# Reading an antibody interface on an anti-anti-sigma factor

A polar glutamine, flanked by leucines in a helix, stands out in our site on the Pseudomonas anti-anti-sigma factor. Facing it is an antibody Fv. Every structure here, and every gain, loss or tie, is a computational estimate rather than a measurement.

Target: MIAAESQNGVTRMAVQGEMTIYTAAELAAAWRPWLANPQSWELDLTQVPEMDGAGLQLLLLAQRELSAAGVALSLLATSPAVEQVLELCRLNSHFQGQHRA

Starting design: VH: EVQLVESGAEVKKPGSSVKVSCKASGDNFLGYNISWVRQAPGQGLEWMGGIEPLSGRTNYAQKFQGRVTITADESTSTAYMELSSLRSEDTAVYYCARIYLGLGEGGVLGYVMDVWGQGTTVTVSS VL: QSALTQPASVSGSLGQSVTISCTGSSSDIGGYNYVSWYQQHPGKAPNLMIYDTKRASGVSNRFSGSKSGNTASLTISGLQAEDEADYYCSSFIGGLAAVFGGGTKLTVL

Predicted starting complex, target first:
Amino acid sequence: MIAAESQNGVTRMAVQGEMTIYTAAELAAAWRPWLANPQSWELDLTQVPEMDGAGLQLLLLAQRELSAAGVALSLLATSPAVEQVLELCRLNSHFQGQHRA
Amino acid sequence: EVQLVESGAEVKKPGSSVKVSCKASGDNFLGYNISWVRQAPGQGLEWMGGIEPLSGRTNYAQKFQGRVTITADESTSTAYMELSSLRSEDTAVYYCARIYLGLGEGGVLGYVMDVWGQGTTVTVSS
Amino acid sequence: QSALTQPASVSGSLGQSVTISCTGSSSDIGGYNYVSWYQQHPGKAPNLMIYDTKRASGVSNRFSGSKSGNTASLTISGLQAEDEADYYCSSFIGGLAAVFGGGTKLTVL
């Protein structure tokens, strides 16, 4: 599911498990408190073995909400499945922090 | 900014098929879903079906199951709705709309149709 | 799926307020936690006005949405002639399936 902590104005979050139509509601519920008065997110998606359209739409929603609050969503790292979806959708550079360790 | 542009008006005979296109401008065609909604003269909006272009997954209203086929072509950013075995009752305006995931009050998530095509008039007459 | 129920028509005078209700059954999926509202003028495509209780981009602050129990409401204050249109509520079942209310014709007197 998720593991998240906040320090120095940044929320570091790891998602474990698939990001699909079958898990979207559970993931959205887990994200809800972190979307209220959000800080910048640093997101680790290395443990996401599968992503479909619902998973992508949740990721895009999170970025829109953070952007509206004046903060950023960056991807620390992605699984091959997530990377493939981002490449297919031409979103490789959409999340500017993909190069961060 | 996404815009949806539909194909032109069609006049069809009963028993034939119609295929309406919906071309999306802008980016991220695979980042949202597409809905098809029709409206007969003087009537309300009627949901027909939808597609997730990324996966090709579809859902059809029971009323149209077996007669409607919705497809998407990511290379042209175009969705299609084909309705077969047309009858005079299928005379309507056919809309496509972008299905977009939104954040509501209290962090509730839900889907909306935030961008609509201009509509395609299909007239079925003998 | 349960239909969303709207009044067939409502009316109000210029400058007044009007409220359009949208009620579903207690068992509706997505039910009335997240309802959207669309305005449609004759011969035009529908236009998103309210998603949940928030205004869509570019929509006048005269339009507001609210929800309580199994009922969502669209309120239009300071009625103007151009507000005369058909109004639809809608809710999604999952990411692909939608239901619409029957629509409400608003007449501005």

Binder residues carry H: for heavy chain or L: for light chain, and target residues have no prefix. Numbering runs sequentially along each chain. Each mutant is made from, and compared with, the incumbent, the best design so far.

## 1. H:L54Q

Problem: H:Leu54 in CDR-H2 rests against Asp52 and Leu88. Does H:L54Q help or harm binding?

Solution: It harms predicted binding severely, and the start stands. No reliable pose emerges, but a polar amide plausibly suits Leu88 poorly.

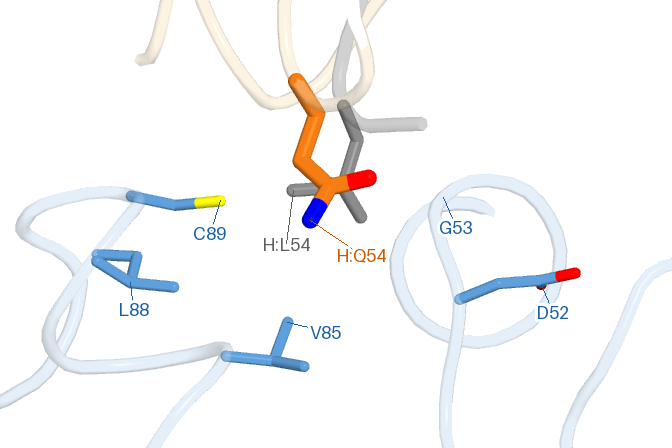
H:L54Q, with the old side chain gray, the new one orange, and target residues including Asp52 and Leu88 blue. Each close-up shows one of several predicted models, with close polar atoms joined by dashes; some don't hold up in repeat predictions, and the text doesn't count them.

## 2. H:L103F and H:V108P

Problem: In CDR-H3, H:Leu103 lies against Glu65 and H:Val108 grazes Arg32. Is H:L103F with H:V108P affinity-enhancing, affinity-reducing or neutral?

Solution: Affinity-reducing, by prediction, so we keep neither. The pose is uncertain. Proline may constrain the loop, but we cannot apportion blame between the mutations.

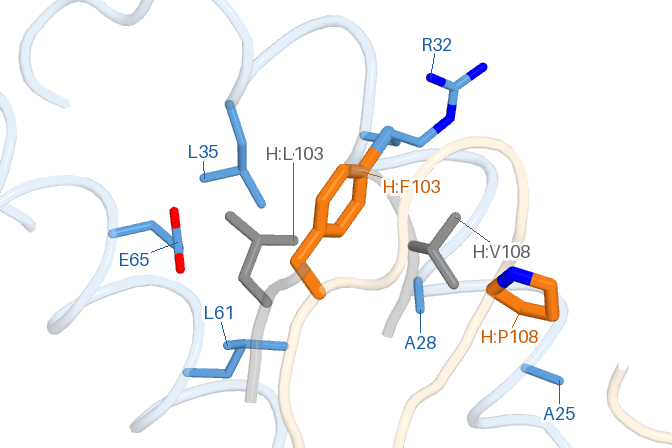
H:L103F and H:V108P with Arg32, Leu35, Leu61 and Glu65.

## 3. H:L30Y

Problem: H:Leu30 in CDR-H1 contacts Leu88 and Cys89. Is the effect of H:L30Y enhancing, neutral or detrimental?

Solution: The computed effect is neutral, and leucine stays. Tyrosine meets the same residues, so its ring and hydroxyl apparently add little.

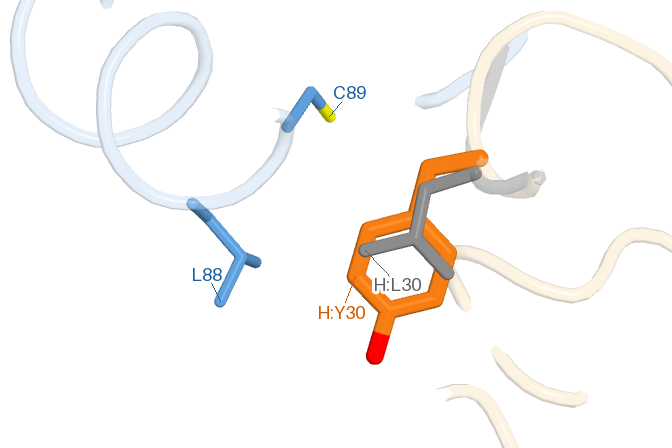
H:L30Y beside Leu88 and Cys89.

## 4. H:E52N and H:G102I

Problem: H:Glu52 in CDR-H2 sits against Gly53, while H:Gly102 in CDR-H3 brushes Leu61 and Arg64. Would H:E52N with H:G102I disrupt binding?

Solution: Yes, predicted binding is badly disrupted, and both are discarded. Without a dependable pose, we can only suspect the lost charge, the added bulk or both.

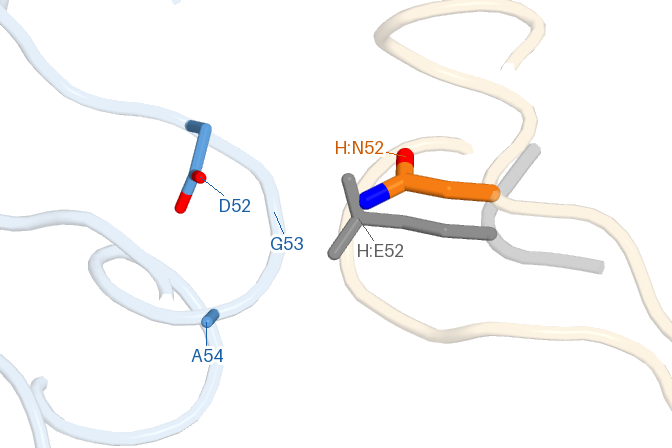
H:E52N with Asp52, Gly53 and Ala54.

## 5. H:L54H

Problem: Return to H:Leu54, lying against Asp52 and Leu88. Is H:L54H worth pursuing?

Solution: No, it is expected to bind far worse, and its placement is unresolved. Histidine and glutamine both bring polarity, which suggests that this spot prefers a nonpolar side chain.

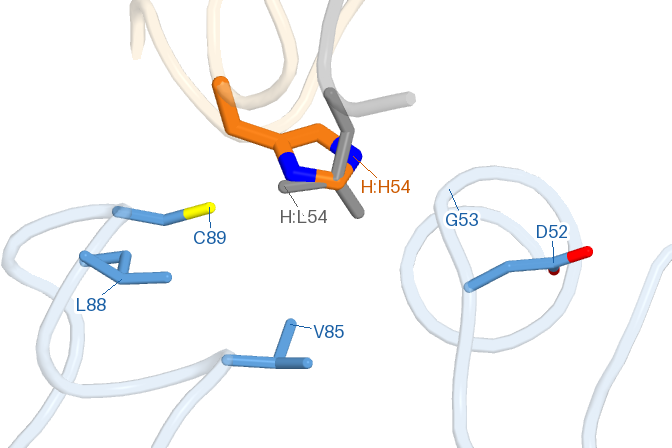
H:L54H with Asp52, Val85 and Leu88.

## 6. H:Y100G

Problem: H:Tyr100 in CDR-H3 leans on Arg64 and hydrogen-bonds to it. Would you keep H:Y100G or drop it?

Solution: Drop it; modelled binding suffers. No trustworthy pose results. In this design, the tyrosine's hold on Arg64 may help seat the loop.

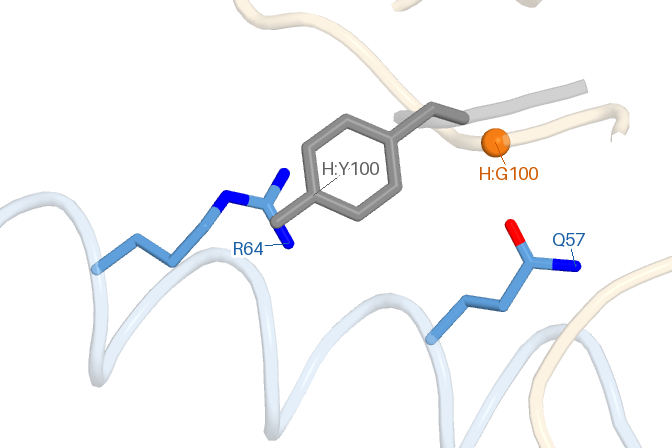
H:Y100G with Gln57 and Arg64.

## 7. H:Y111L

Problem: H:Tyr111 in CDR-H3 only skims Gln57. Plainly, does H:Y111L help or harm?

Solution: It greatly harms computed binding, so tyrosine stays. The mutant cannot be placed with confidence, and so faint an original contact does not explain the loss.

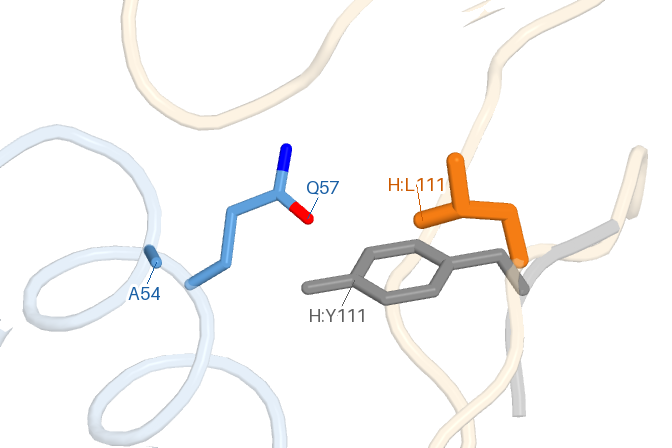
H:Y111L with Ala54 and Gln57.

## 8. H:G31I and H:L103F

Problem: H:Gly31 in CDR-H1 lightly touches Leu56, Gln57 and Leu60, and H:Leu103 contacts Glu65. Is H:G31I with H:L103F affinity-enhancing, affinity-reducing or neutral?

Solution: Affinity-enhancing in the prediction, and this mutant becomes the incumbent. H:Ile31 meets Leu60, while H:Phe103 spreads across Ala28, Leu35, Leu61 and Glu65. H:Asn28 gains a hydrogen bond to the Cys89 backbone, and H:Leu30 leaves Leu88. Covering more nonpolar surface probably helps, though this mutant cannot tell us which mutation is responsible.

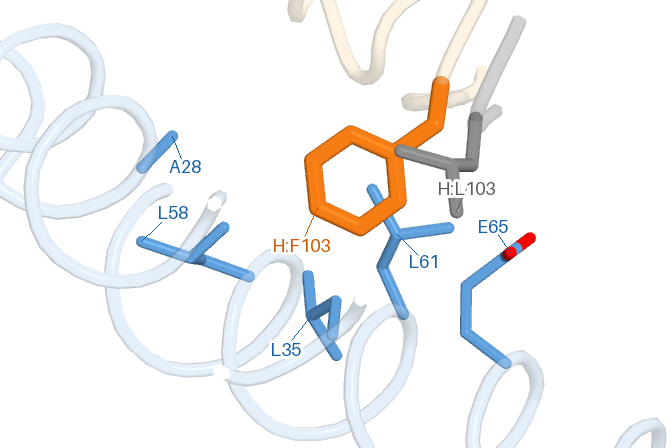
H:L103F among Ala28, Leu35, Leu61 and Glu65.

## 9. H:Y32N

Problem: H:Tyr32 in CDR-H1 makes glancing contact with Gln57. Is H:Y32N enhancing, neutral or detrimental?

Solution: Strongly detrimental to predicted affinity, so the incumbent holds. There is no convincing pose to inspect. Perhaps a small polar amide supports this loop poorly.

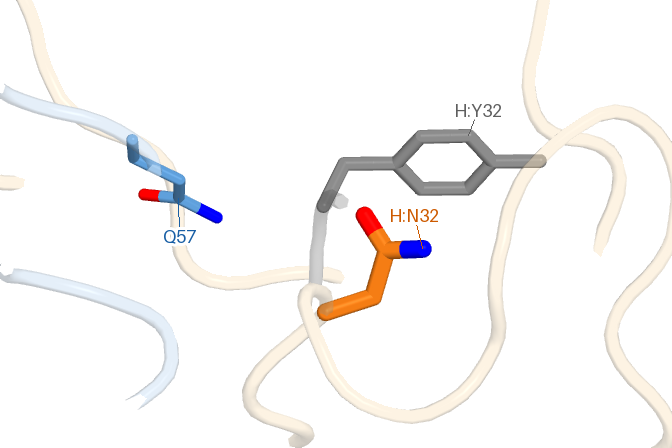
H:Y32N with Gln57.

## 10. H:Y111L

Problem: In the present incumbent, H:Tyr111 grazes Ala54 and Gln57. Would H:Y111L disrupt binding here?

Solution: No, modelled binding looks undisturbed, though a tie leaves tyrosine in place. Leucine settles against Ile21, and H:Leu101 against Ala54. Gln57 trades its hydrogen bond with H:Asn33 for bonds to the H:Ile31 and H:Leu101 backbones. The pair from mutant 8 seems to make a previously costly mutation tolerable.

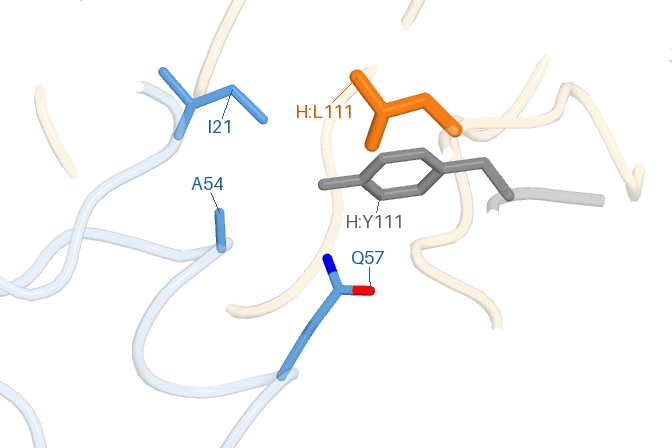
H:Y111L with Ile21, Ala54 and Gln57.

## 11. H:Y100G

Problem: H:Tyr100 still rests on Arg64 and hydrogen-bonds to it. Is H:Y100G worth pursuing in this incumbent?

Solution: Yes, it is predicted to bind better, and we carry it forward. Glycine merely brushes Gln57, but H:Ile31 gains a backbone hydrogen bond to Gln57 and contact with Cys89, and H:Tyr32 closes on Gln57. Meanwhile H:Leu30 loses Cys89, H:Leu101 loses Leu61, and H:Asn33 loses its bond to Gln57. Recall mutant 6: removing the ring may allow a resettling that pays only with the pair from mutant 8 present.

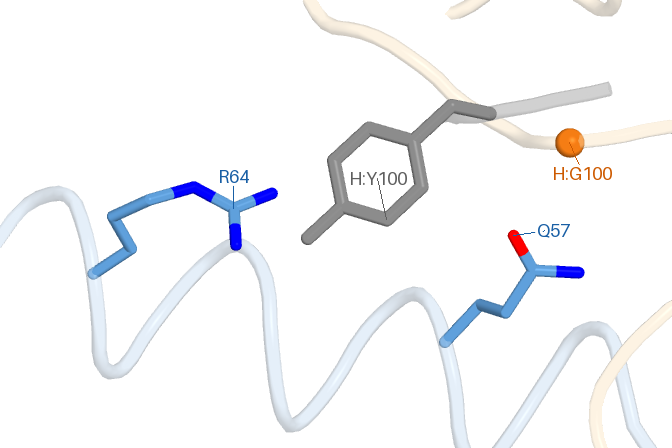
H:Y100G shown with Gln57 and Arg64.

## 12. H:F103L

Problem: H:Phe103 now contacts Leu35, Leu58, Leu61 and Glu65. Would you keep the reversion H:F103L or drop it?

Solution: Drop it; computed binding suffers. Of those partners leucine retains only Leu61, although L:Tyr32 gains Ala25. This isolates a benefit of phenylalanine, whose broad ring probably spans nonpolar surface that leucine cannot.

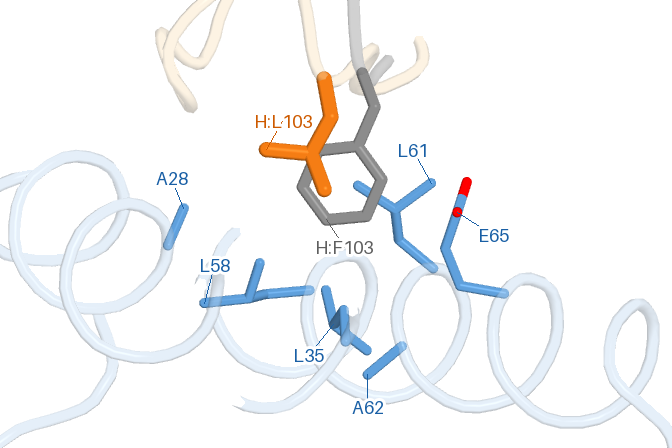
H:F103L among Leu35, Leu58, Leu61 and Glu65.

## 13. H:Y32L

Problem: H:Tyr32 now presses against Gln57. Does H:Y32L help or harm binding?

Solution: It helps predicted binding greatly, giving a new incumbent. Leucine itself has no lasting target contact. Instead, H:Asn28 meets Leu88, H:Ile31 meets Gly53, and H:Asn33 hydrogen-bonds to Asp52. Asp52 gives up its contact with H:Leu54 and its salt bridge with H:Arg57, and the H:Ile31 backbone releases Gln57. Since asparagine fares badly here in an earlier incumbent, leucine may preserve hydrophobic support while letting the loop shift.

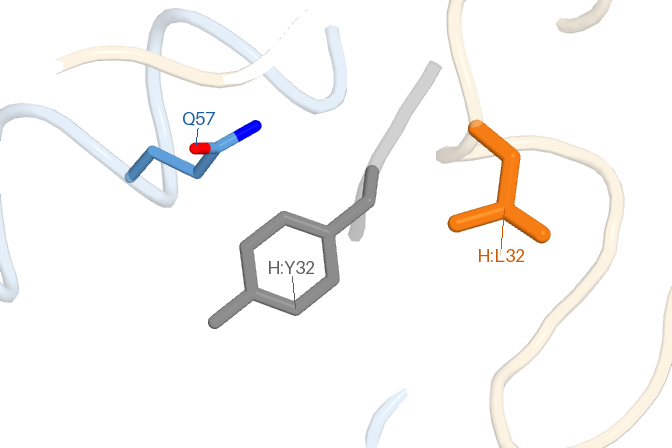
H:Y32L with Gln57.

## 14. H:N33A

Problem: H:Asn33 in CDR-H1 hydrogen-bonds to Asp52. Is the H:N33A mutant affinity-enhancing, affinity-reducing or neutral?

Solution: Sharply affinity-reducing, as modelled, so asparagine stays. Alanine just reaches Ile21 and cannot supply that bond. H:Leu54 regains Asp52, but H:Asn28 loses Leu88, H:Ile31 loses Gly53, and H:Ile99 loses Ile21. The amide's bond to the carboxylate probably keeps the surrounding contacts aligned.

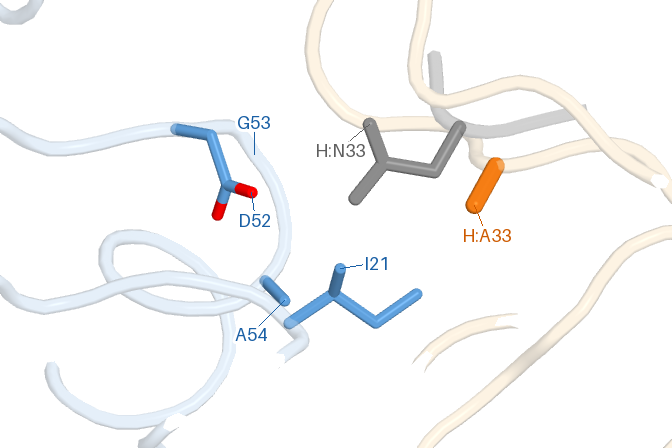
H:N33A with Ile21, Asp52 and Gly53.

## 15. H:G110V

Problem: H:Gly110 in CDR-H3 has no consistent contact with the target. Is H:G110V enhancing, neutral or detrimental?

Solution: Enhancing for computed affinity, and it joins the incumbent. Valine finds no regular partner on the target either. However, the H:Ile99 backbone bonds to Gln57, H:Tyr111 moves from Ala24 to Ala25, and L:Tyr32 meets Glu26. Replacing flexible glycine with a branched residue may steady a useful loop shape.

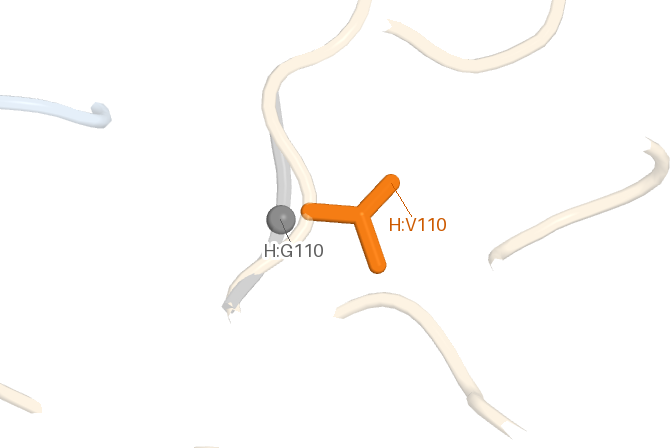
H:G110V, with no target residue near enough to draw.

## 16. H:I99D

Problem: H:Ile99 in CDR-H3 lies against Ile21, and its backbone hydrogen-bonds to Gln57. Would H:I99D disrupt binding?

Solution: Yes, predicted binding weakens, so isoleucine remains. Aspartate only grazes Gln57. H:Asn33 loses Ile21, H:Ile31 loses Gly53, and H:Asn28 slides from Leu88 to Cys89. New hydrogen bonds join the H:Ile31 backbone to Gln57 and H:Glu52 to the Gly53 backbone. They apparently cannot offset replacing a hydrophobic partner of Ile21 with a charge.

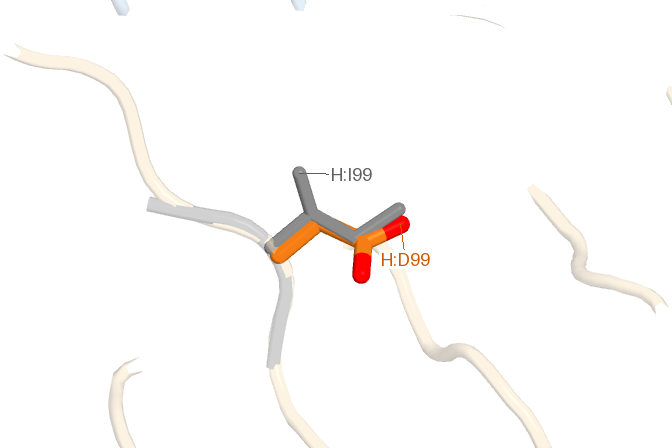
H:I99D, with the old binder laid onto the new pose and no target residue near enough to draw.

## 17. H:S55N

Problem: H:Ser55 in CDR-H2 scarcely reaches Glu50. Is H:S55N worth pursuing?

Solution: Not for binding, which is predicted to be about the same, so serine stays. Asparagine rests on Glu50 and hydrogen-bonds to it, while H:Asn33 loses Ile21. The gain and loss may cancel.

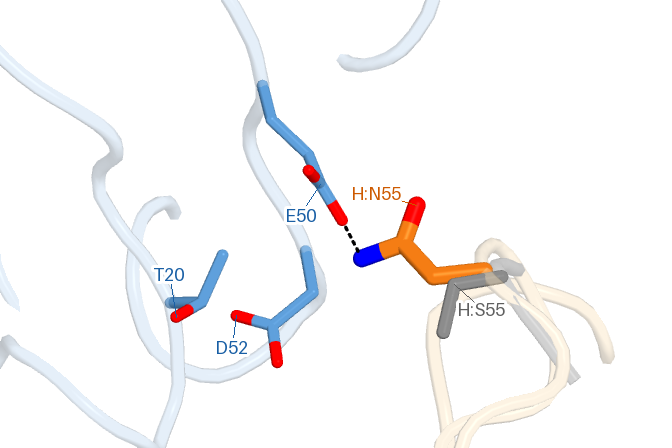
H:S55N with Thr20, Glu50 and Asp52.

## 18. H:I31N

Problem: H:Ile31 sits against Gly53 and Cys89. Would you keep H:I31N or drop it?

Solution: Drop it; expected binding suffers heavily. Asparagine only skims Leu56, Gln57, Cys89 and Leu91, and H:Asn33 loses both Ile21 and Asp52. H:Asn28 shifts from Leu88 to Cys89, bonding to its backbone, and H:Glu52 bonds to the Gly53 backbone. An amide is probably a poor match for this largely nonpolar patch.

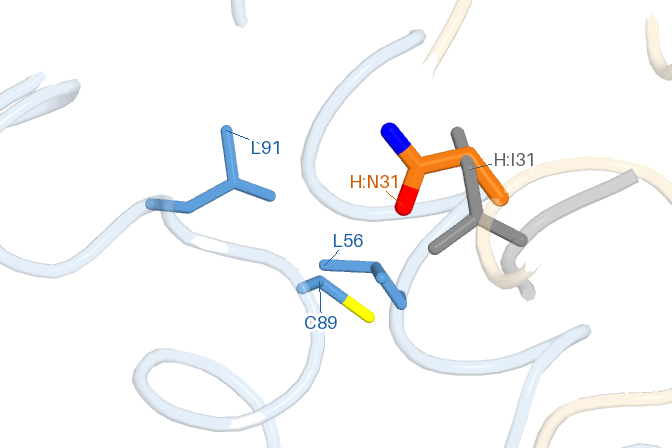
H:I31N with Leu56, Cys89 and Leu91, the old binder laid onto the new pose.

## What this target wants

The best design overall is mutant 15, predicted to bind far better than the start. It carries H:G31I, H:Y32L, H:Y100G, H:L103F and H:G110V, and its interface is modelled with confidence.

Final design: VH: EVQLVESGAEVKKPGSSVKVSCKASGDNFLILNISWVRQAPGQGLEWMGGIEPLSGRTNYAQKFQGRVTITADESTSTAYMELSSLRSEDTAVYYCARIGLGFGEGGVLVYVMDVWGQGTTVTVSS VL: QSALTQPASVSGSLGQSVTISCTGSSSDIGGYNYVSWYQQHPGKAPNLMIYDTKRASGVSNRFSGSKSGNTASLTISGLQAEDEADYYCSSFIGGLAAVFGGGTKLTVL

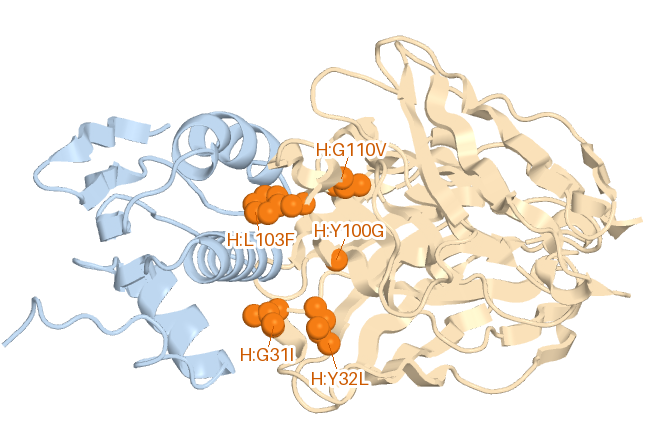
The whole final complex, with the target pale blue, the binder pale orange and side chains that differ from the start as orange spheres.

The predictions favor hydrophobic side chains against the target's helices: an aromatic H:Phe103 across Leu35, Leu58 and Leu61, and an aliphatic H:Ile31 against Gly53 and Cys89. H:Leu101 and H:Leu109, never varied, also cover Leu58. On the target's loops, they favor nonpolar H:Ile99 beside Ile21 and the hydrogen-bonding amide of H:Asn33 at Asp52. Our opening glutamine, Gln57, bonds to the backbones of H:Ile99 and H:Leu101.

Elsewhere in the model, H:Arg57 forms salt bridges with Glu18 and Glu50, and H:Tyr111 bonds to the Ile21 and Ala25 backbones. H:Asn28 and H:Leu30 meet Leu88, L:Leu96 covers Ile21 and Tyr22, and L:Tyr32 lies along Ala25, Glu26 and Ala29. H:Glu52 sits near the like charges of Glu50 and Asp52, but no mutant tests it alone.

The predictions also favor residues that seem to shape the binder's loops: leucine at H:32, valine at H:110 and, once H:Ile31 and H:Phe103 are present, glycine at H:100. They argue against shrinking H:Asn33 or H:Phe103, and against the polar or charged replacements tried at H:31, H:32, H:54 and H:99. Each preference belongs to the design in which it is computed, so ask again whenever the neighbors change.